# Redesigning a nanobody against a RidA family protein from *Amycolatopsis*

The target was a RidA family protein from *Amycolatopsis*, possibly one domain of a longer chain. The binder was a nanobody of 124 residues.

Target sequence: MTAFLTDDPAAADRFGLSGAAIAGGYVFAGGMALDMDTFGRLPGTDTVAAETRVVLDQIRDVVEGASGAPSGVLKATCYVSAAEHIPEMLAAFDEYFAGGPLPIRSVAVVGIAGACRVEIDVIATAGAN

Starting nanobody: QVQLVESGGGLVQAGGSLKVSCAASGRTFSKYKMAWFRQAPGKEREFVSGINKYGGTYYADSVKGRFTISRDNTKNTVSLQMDSLKPEDTAVYYCAAAFFWWSTVRNPESLAYWGQGTQVTVSS

Folding the sequences together gives this model.
Amino acid sequence: MTAFLTDDPAAADRFGLSGAAIAGGYVFAGGMALDMDTFGRLPGTDTVAAETRVVLDQIRDVVEGASGAPSGVLKATCYVSAAEHIPEMLAAFDEYFAGGPLPIRSVAVVGIAGACRVEIDVIATAGAN
Amino acid sequence: QVQLVESGGGLVQAGGSLKVSCAASGRTFSKYKMAWFRQAPGKEREFVSGINKYGGTYYADSVKGRFTISRDNTKNTVSLQMDSLKPEDTAVYYCAAAFFWWSTVRNPESLAYWGQGTQVTVSS
Repeated sequence: MTAFLTDDPAAADRFGLSGAAIAGGYVFAGGMALDMDTFGRLPGTDTVAAETRVVLDQIRDVVEGASGAPSGVLKATCYVSAAEHIPEMLAAFDEYFAGGPLPIRSVAVVGIAGACRVEIDVIATAGAN
Repeated sequence: QVQLVESGGGLVQAGGSLKVSCAASGRTFSKYKMAWFRQAPGKEREFVSGINKYGGTYYADSVKGRFTISRDNTKNTVSLQMDSLKPEDTAVYYCAAAFFWWSTVRNPESLAYWGQGTQVTVSS
């Protein structure tokens, strides 16, 4: 069973994307600290570490909403806007997942929309529903 | 899938203060961005204030410095403290919400959930 999640079908059409997808027992989601009202970075993201935490919080919220329960991130594809951001992003990532299994992780340096320095996509387990 | 109910509207004299609140029921309130819009008779709905799920706040120029938006995730409420009220603030105030990061608090078409409104009247 495949499902695509959005709050609002009109918004999905306008932006050409869904908030998450659920298929085969998995949730597919991503996040970035982009402020769509200003097309800059969200407040409270002065550091790469703070930005990473916001991105991971967005992902957790989507994954838990889709699965109906806390769910495990299996793989994270991490994008940073510059190589010098990698150590701080990884430190925040490691702290975020401390105490549990760590996801598979890859990191790439690419251009990122707005003033954002971090974007992350994940594959997570879907909860029973 | 959240239901929103506004309260706290009423009549107040110009220069006075009023607090309107929006109670949310349904799924996890803390994960929604929230906004207040208002509509005066014969006018379009206009953005008043918004708050993202991380506490970042947004204000229309006409209310900046006079209105304060806040949220209480333990009570599932968002509130708008309105100080230094003017007759032109008279309107029905609507609470609105969206879940996903690409929606905007300023654009009513991007907000999926709406309350029924509460009347605020500011007499001169």

Numbering runs sequentially along each chain, not by an antibody scheme. The structures and binding effects described here were all computed; none was measured.

The target site brings together a helix carrying Val54, Gln58, Asp61 and Val62, strand residues such as Leu5, Gly19 and Gly30, and loops containing Asp7, Asp8, Asp13, Phe15, Asp35, Met36 and Asp37. It is rich in acid, with greasy patches between the charges. The starting nanobody could not be placed on the target with confidence, so its contacts were unknown. Each trial below was compared with the current lead, which changed only when a variant was predicted to be better.

## 1. V105K, N107E and Y113R

Carrying V105K, N107E and Y113R, the binder was predicted to form a weaker interaction with the target than the current lead did. All three swaps lay in CDR3, where they replaced a greasy, a neutral polar and an aromatic side chain with charged ones. Neither version had a reliable pose, so the contacts could not explain the drop or divide it among the swaps. The starting design stayed in the lead.

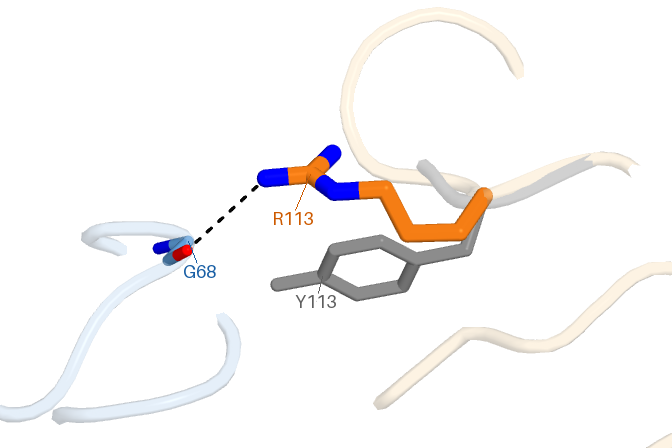
Close-up of Y113R near target residue Gly68, with the old side chain gray, the new one orange and the target's residues blue; the old binder is laid onto the new pose. The close-ups each come from a single predicted structure, whose polar contacts are dashed; the text counts only contacts that most of the models share.

## 2. K31R, Y58R and F100E

With K31R, Y58R and F100E, this binder was predicted to grip the target worse. The swaps touched CDR1, CDR2 and CDR3 in turn. Lys31 kept its positive charge as arginine, Tyr58 gained one, and Phe100 became acidic. An added acid may sit poorly against so acidic a site, but without a dependable pose that is only an inference, and the three effects could not be separated. The lead was unchanged.

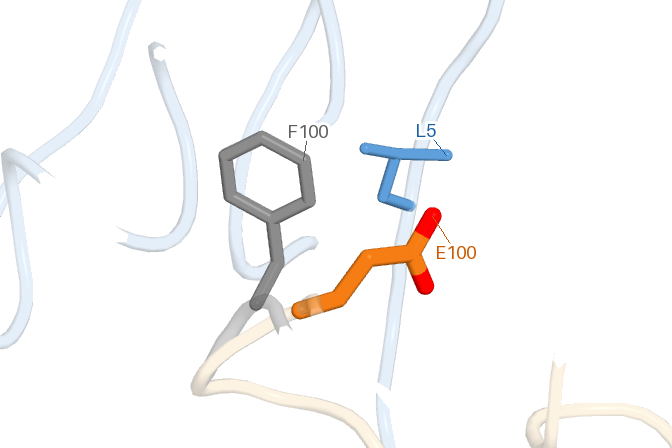
Close-up of F100E near target residue Leu5, with the old binder laid onto the new pose.

## 3. K31N and V105H

The K31N and V105H mutations were predicted to spare affinity for the target. The first removed a positive charge from CDR1; the second put a polar ring in place of a small greasy side chain in CDR3. No trustworthy contacts were available before or after, so the tie might have reflected two neutral swaps or two that offset each other. With no gain, the pair was not carried forward.

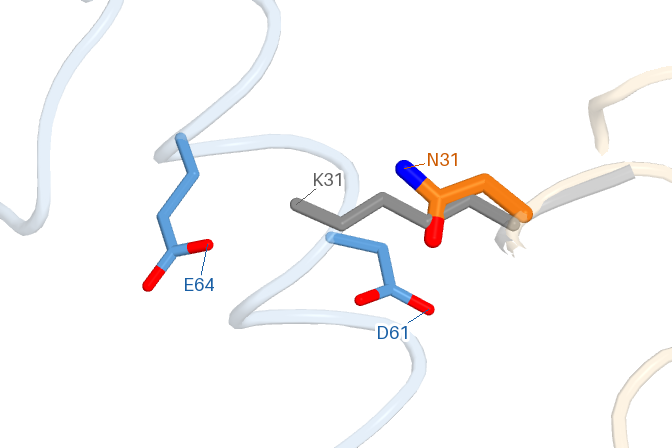
Close-up of K31N near target residues Asp61 and Glu64.

## 4. F99L and T104H

Carrying F99L and T104H, the binder was predicted to interact with the target more weakly than the current lead. Both positions are in CDR3. Leucine kept residue 99 greasy but removed its aromatic ring, while histidine made residue 104 bulkier. The pose remained uncertain, so neither swap could be singled out, and the starting design still led.

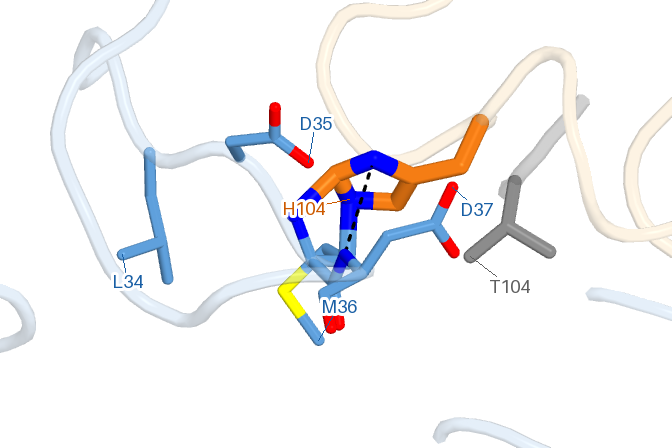
Close-up of T104H near target residues Leu34, Asp35, Met36 and Asp37.

## 5. F99W and F100S

With F99W and F100S, this binder was predicted to grip the target about as well as before. In CDR3, one aromatic side chain replaced another at position 99, while its neighbor shrank from phenylalanine to serine. The contacts were again too uncertain to interpret, and a gain at one position could have hidden a loss at the other. The lead did not change.

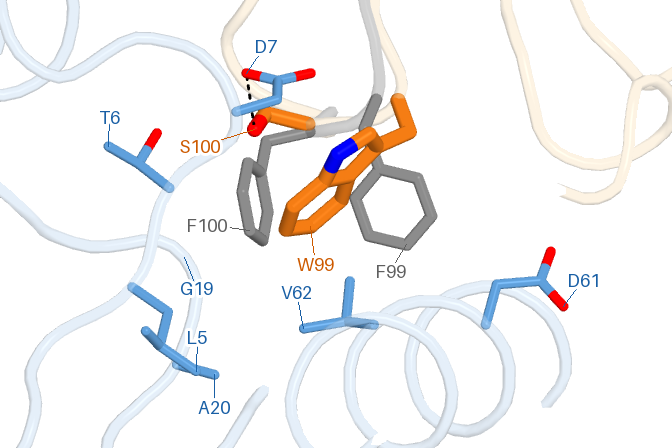
Close-up of F99W and F100S near target residues Leu5, Thr6, Asp7, Gly19, Ala20, Asp61 and Val62.

## 6. F100Y

The F100Y mutation was predicted to boost affinity for the target by a large margin. It was the only swap, so the predicted gain belonged to it. Phe100 had no reliable contacts, whereas Tyr100, in CDR3, was modelled packing against the target's Val62. Tyrosine keeps the aromatic ring and adds a polar hydroxyl, which may suit a site that mixes greasy and polar surface, though no hydrogen bond from it was seen. F100Y was carried forward.

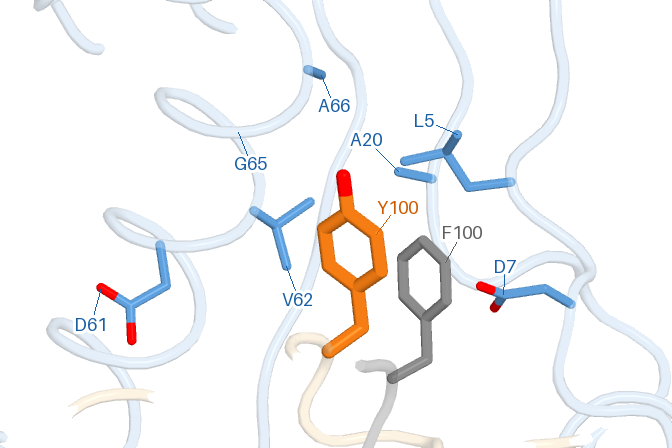
Close-up of F100Y near target residues Leu5, Asp7, Ala20, Asp61, Val62, Gly65 and Ala66.

## 7. F99N

Carrying F99N, the binder was predicted to form a far weaker interaction than the current lead. In the lead, the CDR3 residue Phe99 lay against the target's Asp61. With asparagine there, the binder could no longer be placed confidently. The likely reason is the loss of a broad aromatic surface, which a small polar side chain cannot replace. The lead kept Phe99.

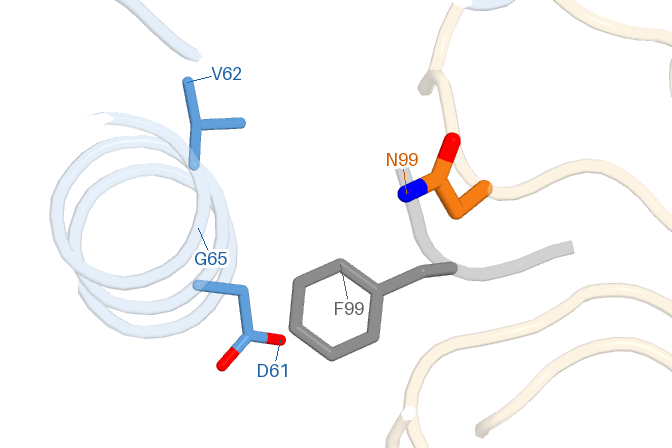
Close-up of F99N near target residues Asp61, Val62 and Gly65.

## 8. T104E and V105K

With T104E and V105K, this binder was predicted to grip the target much worse. In the lead, Thr104 packed against the target's Met36 and Asp37, and the backbone of Val105 hydrogen-bonded to Asp37. The double variant had no reliable pose. Glutamate beside Asp37 would be expected to suffer charge repulsion, but the lysine came with it, so the blame could not be assigned. The lead was retained.

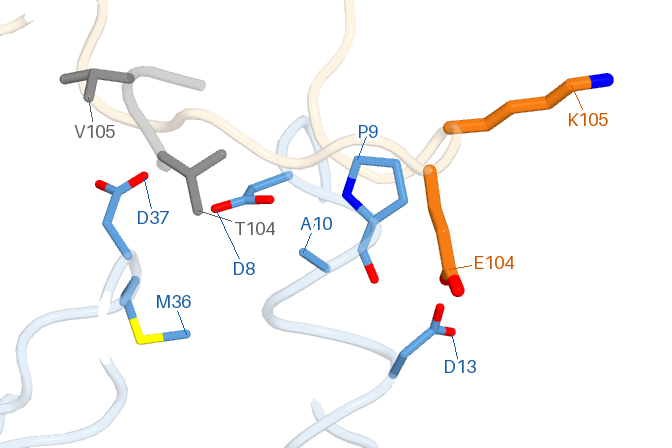
Close-up of T104E and V105K near target residues Asp8, Pro9, Ala10, Asp13, Met36 and Asp37, with the variant laid onto the earlier design's pose.

## 9. Y58L, Y100P and T104I

The Y58L, Y100P and T104I mutations were predicted to compromise affinity for the target severely. Before them, Tyr58 in CDR2 hydrogen-bonded to Asp35 and packed on Asp35 and Asp37, Tyr100 covered Val62, and Thr104 rested on Met36 and Asp37. None of these contacts could be placed confidently afterward. Replacing two tyrosines and a threonine with purely greasy side chains removed three hydroxyls from a polar site, a plausible but shared cause. The lead stood.

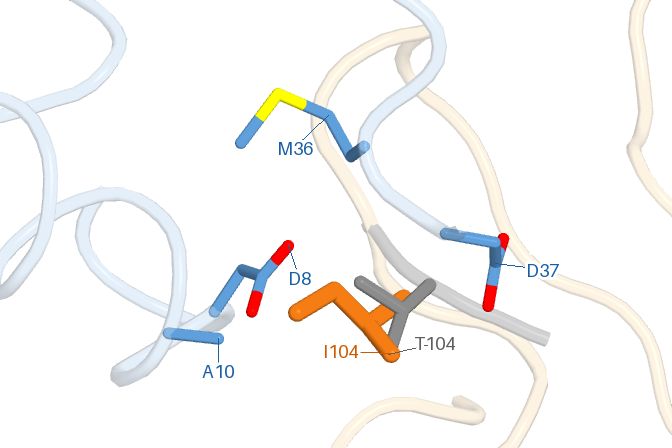
Close-up of T104I near target residues Asp8, Ala10, Met36 and Asp37, with the variant laid onto the earlier design's pose.

## 10. K53R, N107R and E109G

Carrying K53R, N107R and E109G, the binder was predicted to form a stronger interaction than the current lead. In CDR2, Arg53 kept the salt bridge that Lys53 had made with the target's Asp61. In CDR3, Asn107 had no steady contact, but the side chain of Arg107 hydrogen-bonded to the backbone of Asp13 and packed on Asp13 and Phe15. Glu109 had only grazed Asp7 and Pro9; Gly109 made a backbone hydrogen bond to Asp13. Thr104 lost its packing on Asp37. Trading an acid for more positive charge probably suited this acidic site, though the swaps were not tested apart. All three were carried forward.

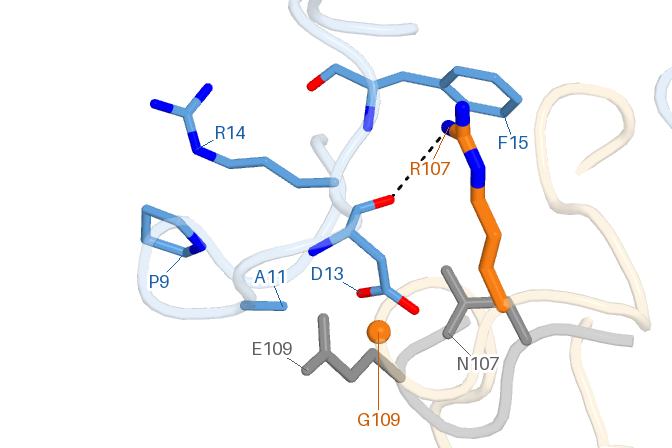
Close-up of N107R and E109G near target residues Pro9, Ala11, Asp13, Arg14 and Phe15.

## 11. W102F

With W102F, this binder was predicted to grip the target worse. Trp102, in CDR3, had packed on Leu5, Gly19 and Val62; Phe102 lay instead on Leu17, Ser18 and Gly19. Nearby, Phe99 and Tyr100 picked up contacts, but Trp101 lost its hold on Gly30 and Arg107 its hydrogen bond to the backbone of Asp13. The smaller ring probably filled the greasy patch less well. Trp102 stayed in the lead.

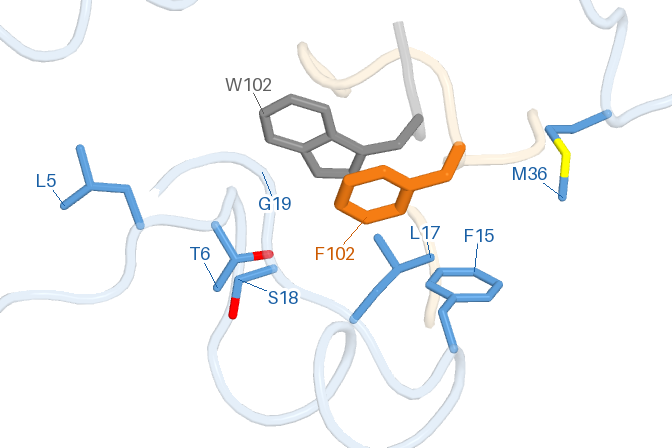
Close-up of W102F near target residues Leu5, Thr6, Phe15, Leu17, Ser18, Gly19 and Met36.

## 12. Y58R

The Y58R mutation was predicted to compromise affinity for the target severely, and it was the only swap. Tyr58 had hydrogen-bonded to Asp35 and packed on Asp35 and Asp37. Arginine might have been expected to suit two acids, yet no reliable pose remained. Positive charge evidently did not make up for the lost tyrosine in the model, though the contacts do not show why. The lead was unchanged.

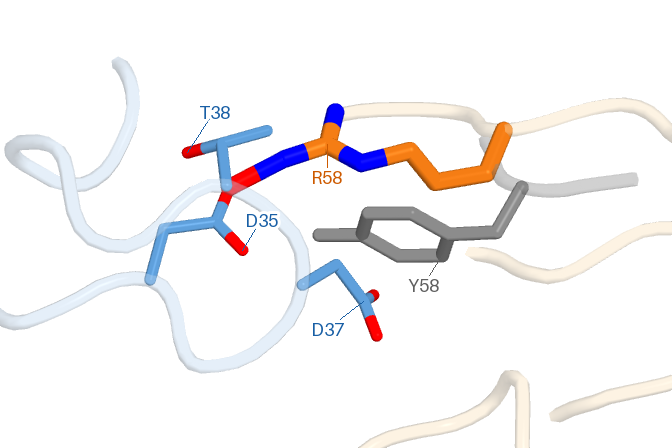
Close-up of Y58R near target residues Asp35, Asp37 and Thr38.

## 13. Y58H and W102Y

Carrying Y58H and W102Y, the binder was predicted to form a far weaker interaction than the current lead. His58 kept its packing on Asp37 but lost the contacts with Asp35. Tyr102 gained hydrogen bonds to Thr6 and to the backbone of Gly19, but moved off Leu5 and Val62 and onto Leu17 and Ser18. The whole pose shifted, and Arg107 lost its contacts with the backbone of Asp13 and with Phe15. New polar contacts apparently did not repay those losses, which the two swaps share. Neither was kept.

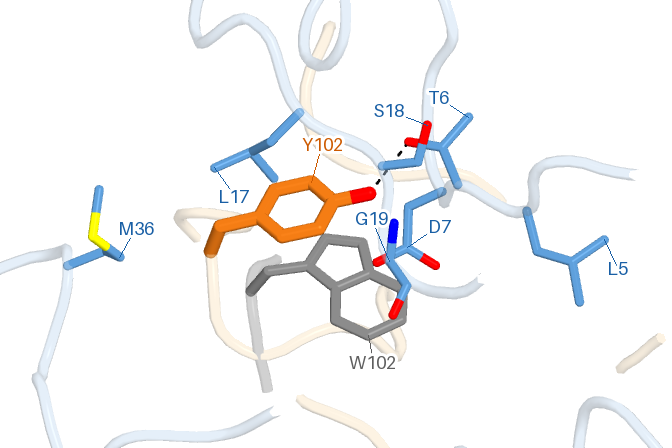
Close-up of W102Y near target residues Leu5, Thr6, Asp7, Leu17, Ser18, Gly19 and Met36.

## 14. Y58D, W101I and S110N

With Y58D, W101I and S110N, this binder was predicted to grip the target much worse. Trp101, in CDR3, had packed on Gly30, Gly31, Met32 and Gln58, and its side chain hydrogen-bonded to the backbone of Gly30. Ser110 had only skirted Asp7. All of this, along with the Tyr58 contacts, was lost from view when the pose became unreliable. Aspartate at 58 would face Asp35 and Asp37, a probable repulsion, but the swaps were not separated. The lead held.

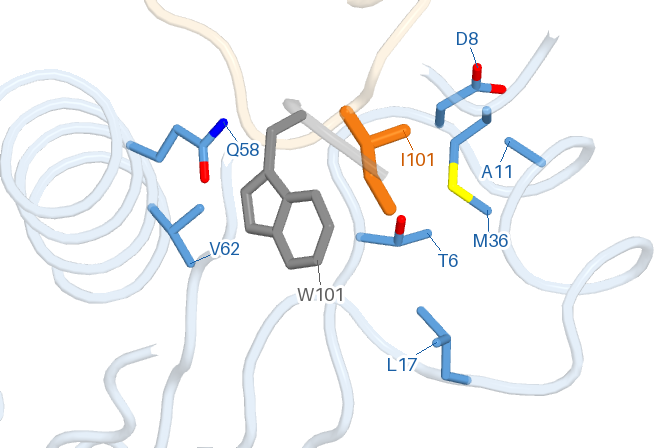
Close-up of W101I near target residues Thr6, Asp8, Ala11, Leu17, Met36, Gln58 and Val62.

## 15. Y54V, W102L and P108Y

The Y54V, W102L and P108Y mutations were predicted to compromise affinity for the target severely. Tyr54, in CDR2, had packed on Leu42, and Trp102 on Leu5, Gly19 and Val62, while Pro108 had come only marginally near Asp13. No dependable contacts remained. Two aromatic side chains had given way to smaller greasy ones, so lost packing surface is a reasonable inference for the combined result. None of the swaps was adopted.

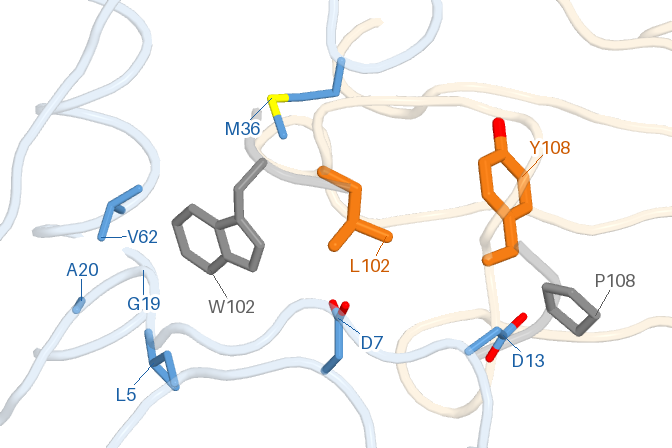
Close-up of W102L and P108Y near target residues Leu5, Asp7, Asp13, Gly19, Ala20, Met36 and Val62, with the variant laid onto the earlier design's pose.

## 16. T104S and R106S

Carrying T104S and R106S, the binder was predicted to form a stronger interaction than the current lead. Thr104 had packed on Met36; Ser104 packed on Phe15 and hydrogen-bonded to Asp37. Residue 106 kept its backbone hydrogen bond to Asp37, and the new serine side chain added another. The cost was the backbone hydrogen bond from Gly109 to Asp13. Small hydroxyl side chains are good hydrogen-bonding partners for an acid, which may explain the gain, although the pair was tested only together. Both swaps were carried forward.

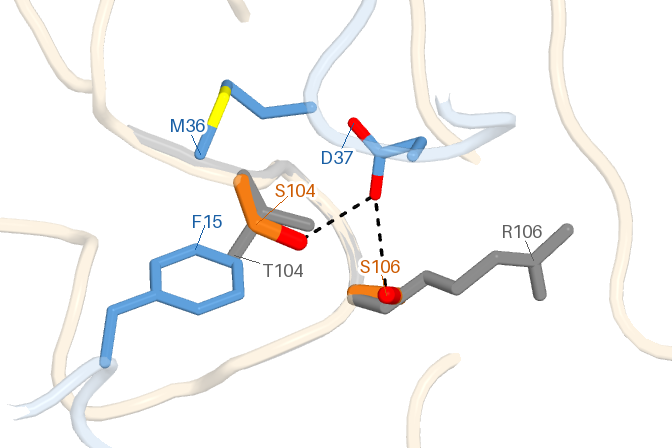
Close-up of T104S and R106S near target residues Phe15, Met36 and Asp37.

## 17. Y58F, S103P and G109L

With Y58F, S103P and G109L, this binder was predicted to grip the target much worse. Tyr58 had hydrogen-bonded to Asp35 and packed on Asp35, Asp37 and Thr38. Gly109 had shared a backbone-to-backbone hydrogen bond with Asp8, and Ser103 had sat at the fringe of Asp7 and Met36. The variant had no confident pose. Phenylalanine keeps the ring of tyrosine but cannot make its hydrogen bond, a likely contributor that the other two swaps prevent from being isolated. The lead was unchanged.

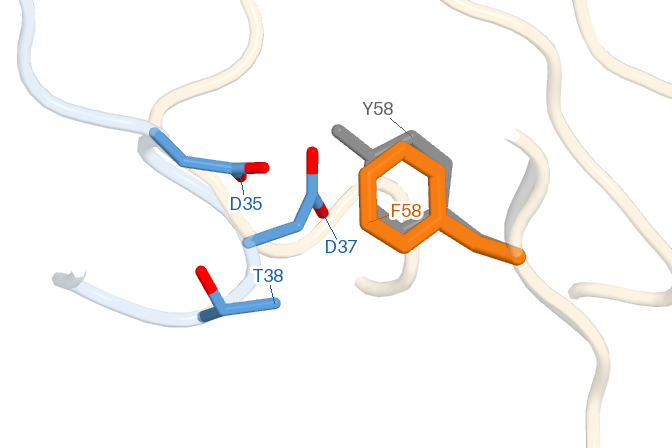
Close-up of Y58F near target residues Asp35, Asp37 and Thr38, with the variant laid onto the earlier design's pose.

## 18. A112K

The A112K mutation was predicted to spare affinity for the target. Ala112, near the end of CDR3, had no steady contact with the target, and neither did Lys112. Gly109 regained a backbone hydrogen bond to Asp13, without any predicted net benefit. A side chain that does not reach the target would be expected to matter little. The swap was not carried forward.

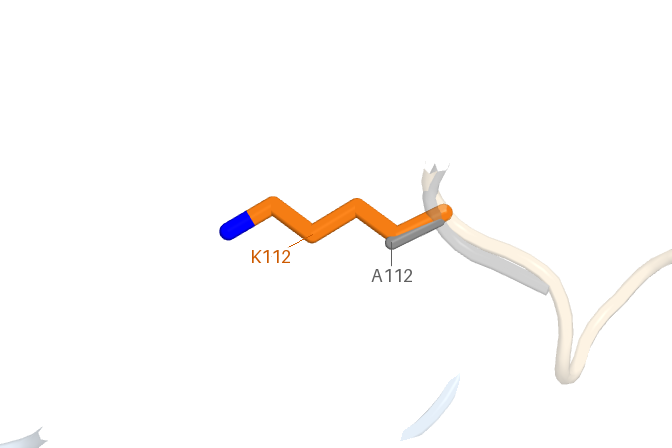
Close-up of A112K, with no target residue close enough to be drawn.

## The best design overall

The best design was the one from trial 16, combining F100Y, K53R, N107R, E109G, T104S and R106S. It was predicted to bind far better than the starting nanobody, through an interface modelled with moderate confidence.

Final nanobody: QVQLVESGGGLVQAGGSLKVSCAASGRTFSKYKMAWFRQAPGKEREFVSGINRYGGTYYADSVKGRFTISRDNTKNTVSLQMDSLKPEDTAVYYCAAAFYWWSSVSRPGSLAYWGQGTQVTVSS

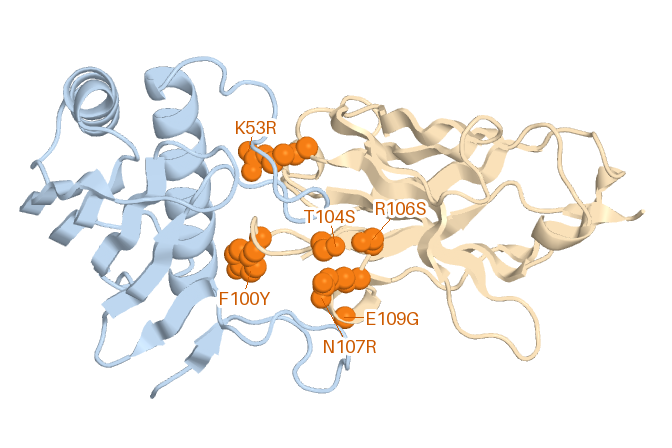
The whole final complex, with the target pale blue, the binder pale orange and the side chains that differ from the start shown as orange spheres.

## What this target wants from a binder

The predictions favor an aromatic core with polar and positive groups around it. Tyr58 is the clearest requirement: arginine alone was predicted to be very damaging, and every other replacement fell in a losing combination. It offers both a ring and a hydrogen bond to the target's Asp35. Position 100 favors tyrosine over phenylalanine. Position 99 favors an aromatic side chain, since asparagine alone cost a great deal, while tryptophan appeared in a tie. Position 102 favors tryptophan, with even phenylalanine predicted to be weaker. Trp101 makes extensive contacts, but was replaced only alongside other swaps.

Around that core, Arg53 pairs with Asp61, and Arg107 reaches Asp13 and Phe15. Ser104 and Ser106 offer small hydroxyls to Asp37, and Gly109 brings its backbone close to Asp8. These choices arrived in groups, so their separate worth is unproven. Lys31 also pairs with Asp61 in the final model, yet its replacement by asparagine appeared in an early tie.

The predictions advise against adding acids to the binder's contact loops: every variant that did so was predicted to be worse, though always with other swaps present. They also caution against trading the central aromatics for small or purely greasy side chains, and against assuming that positive charge helps everywhere, as Y58R showed. Position 112 seems free to vary, but offers little to gain.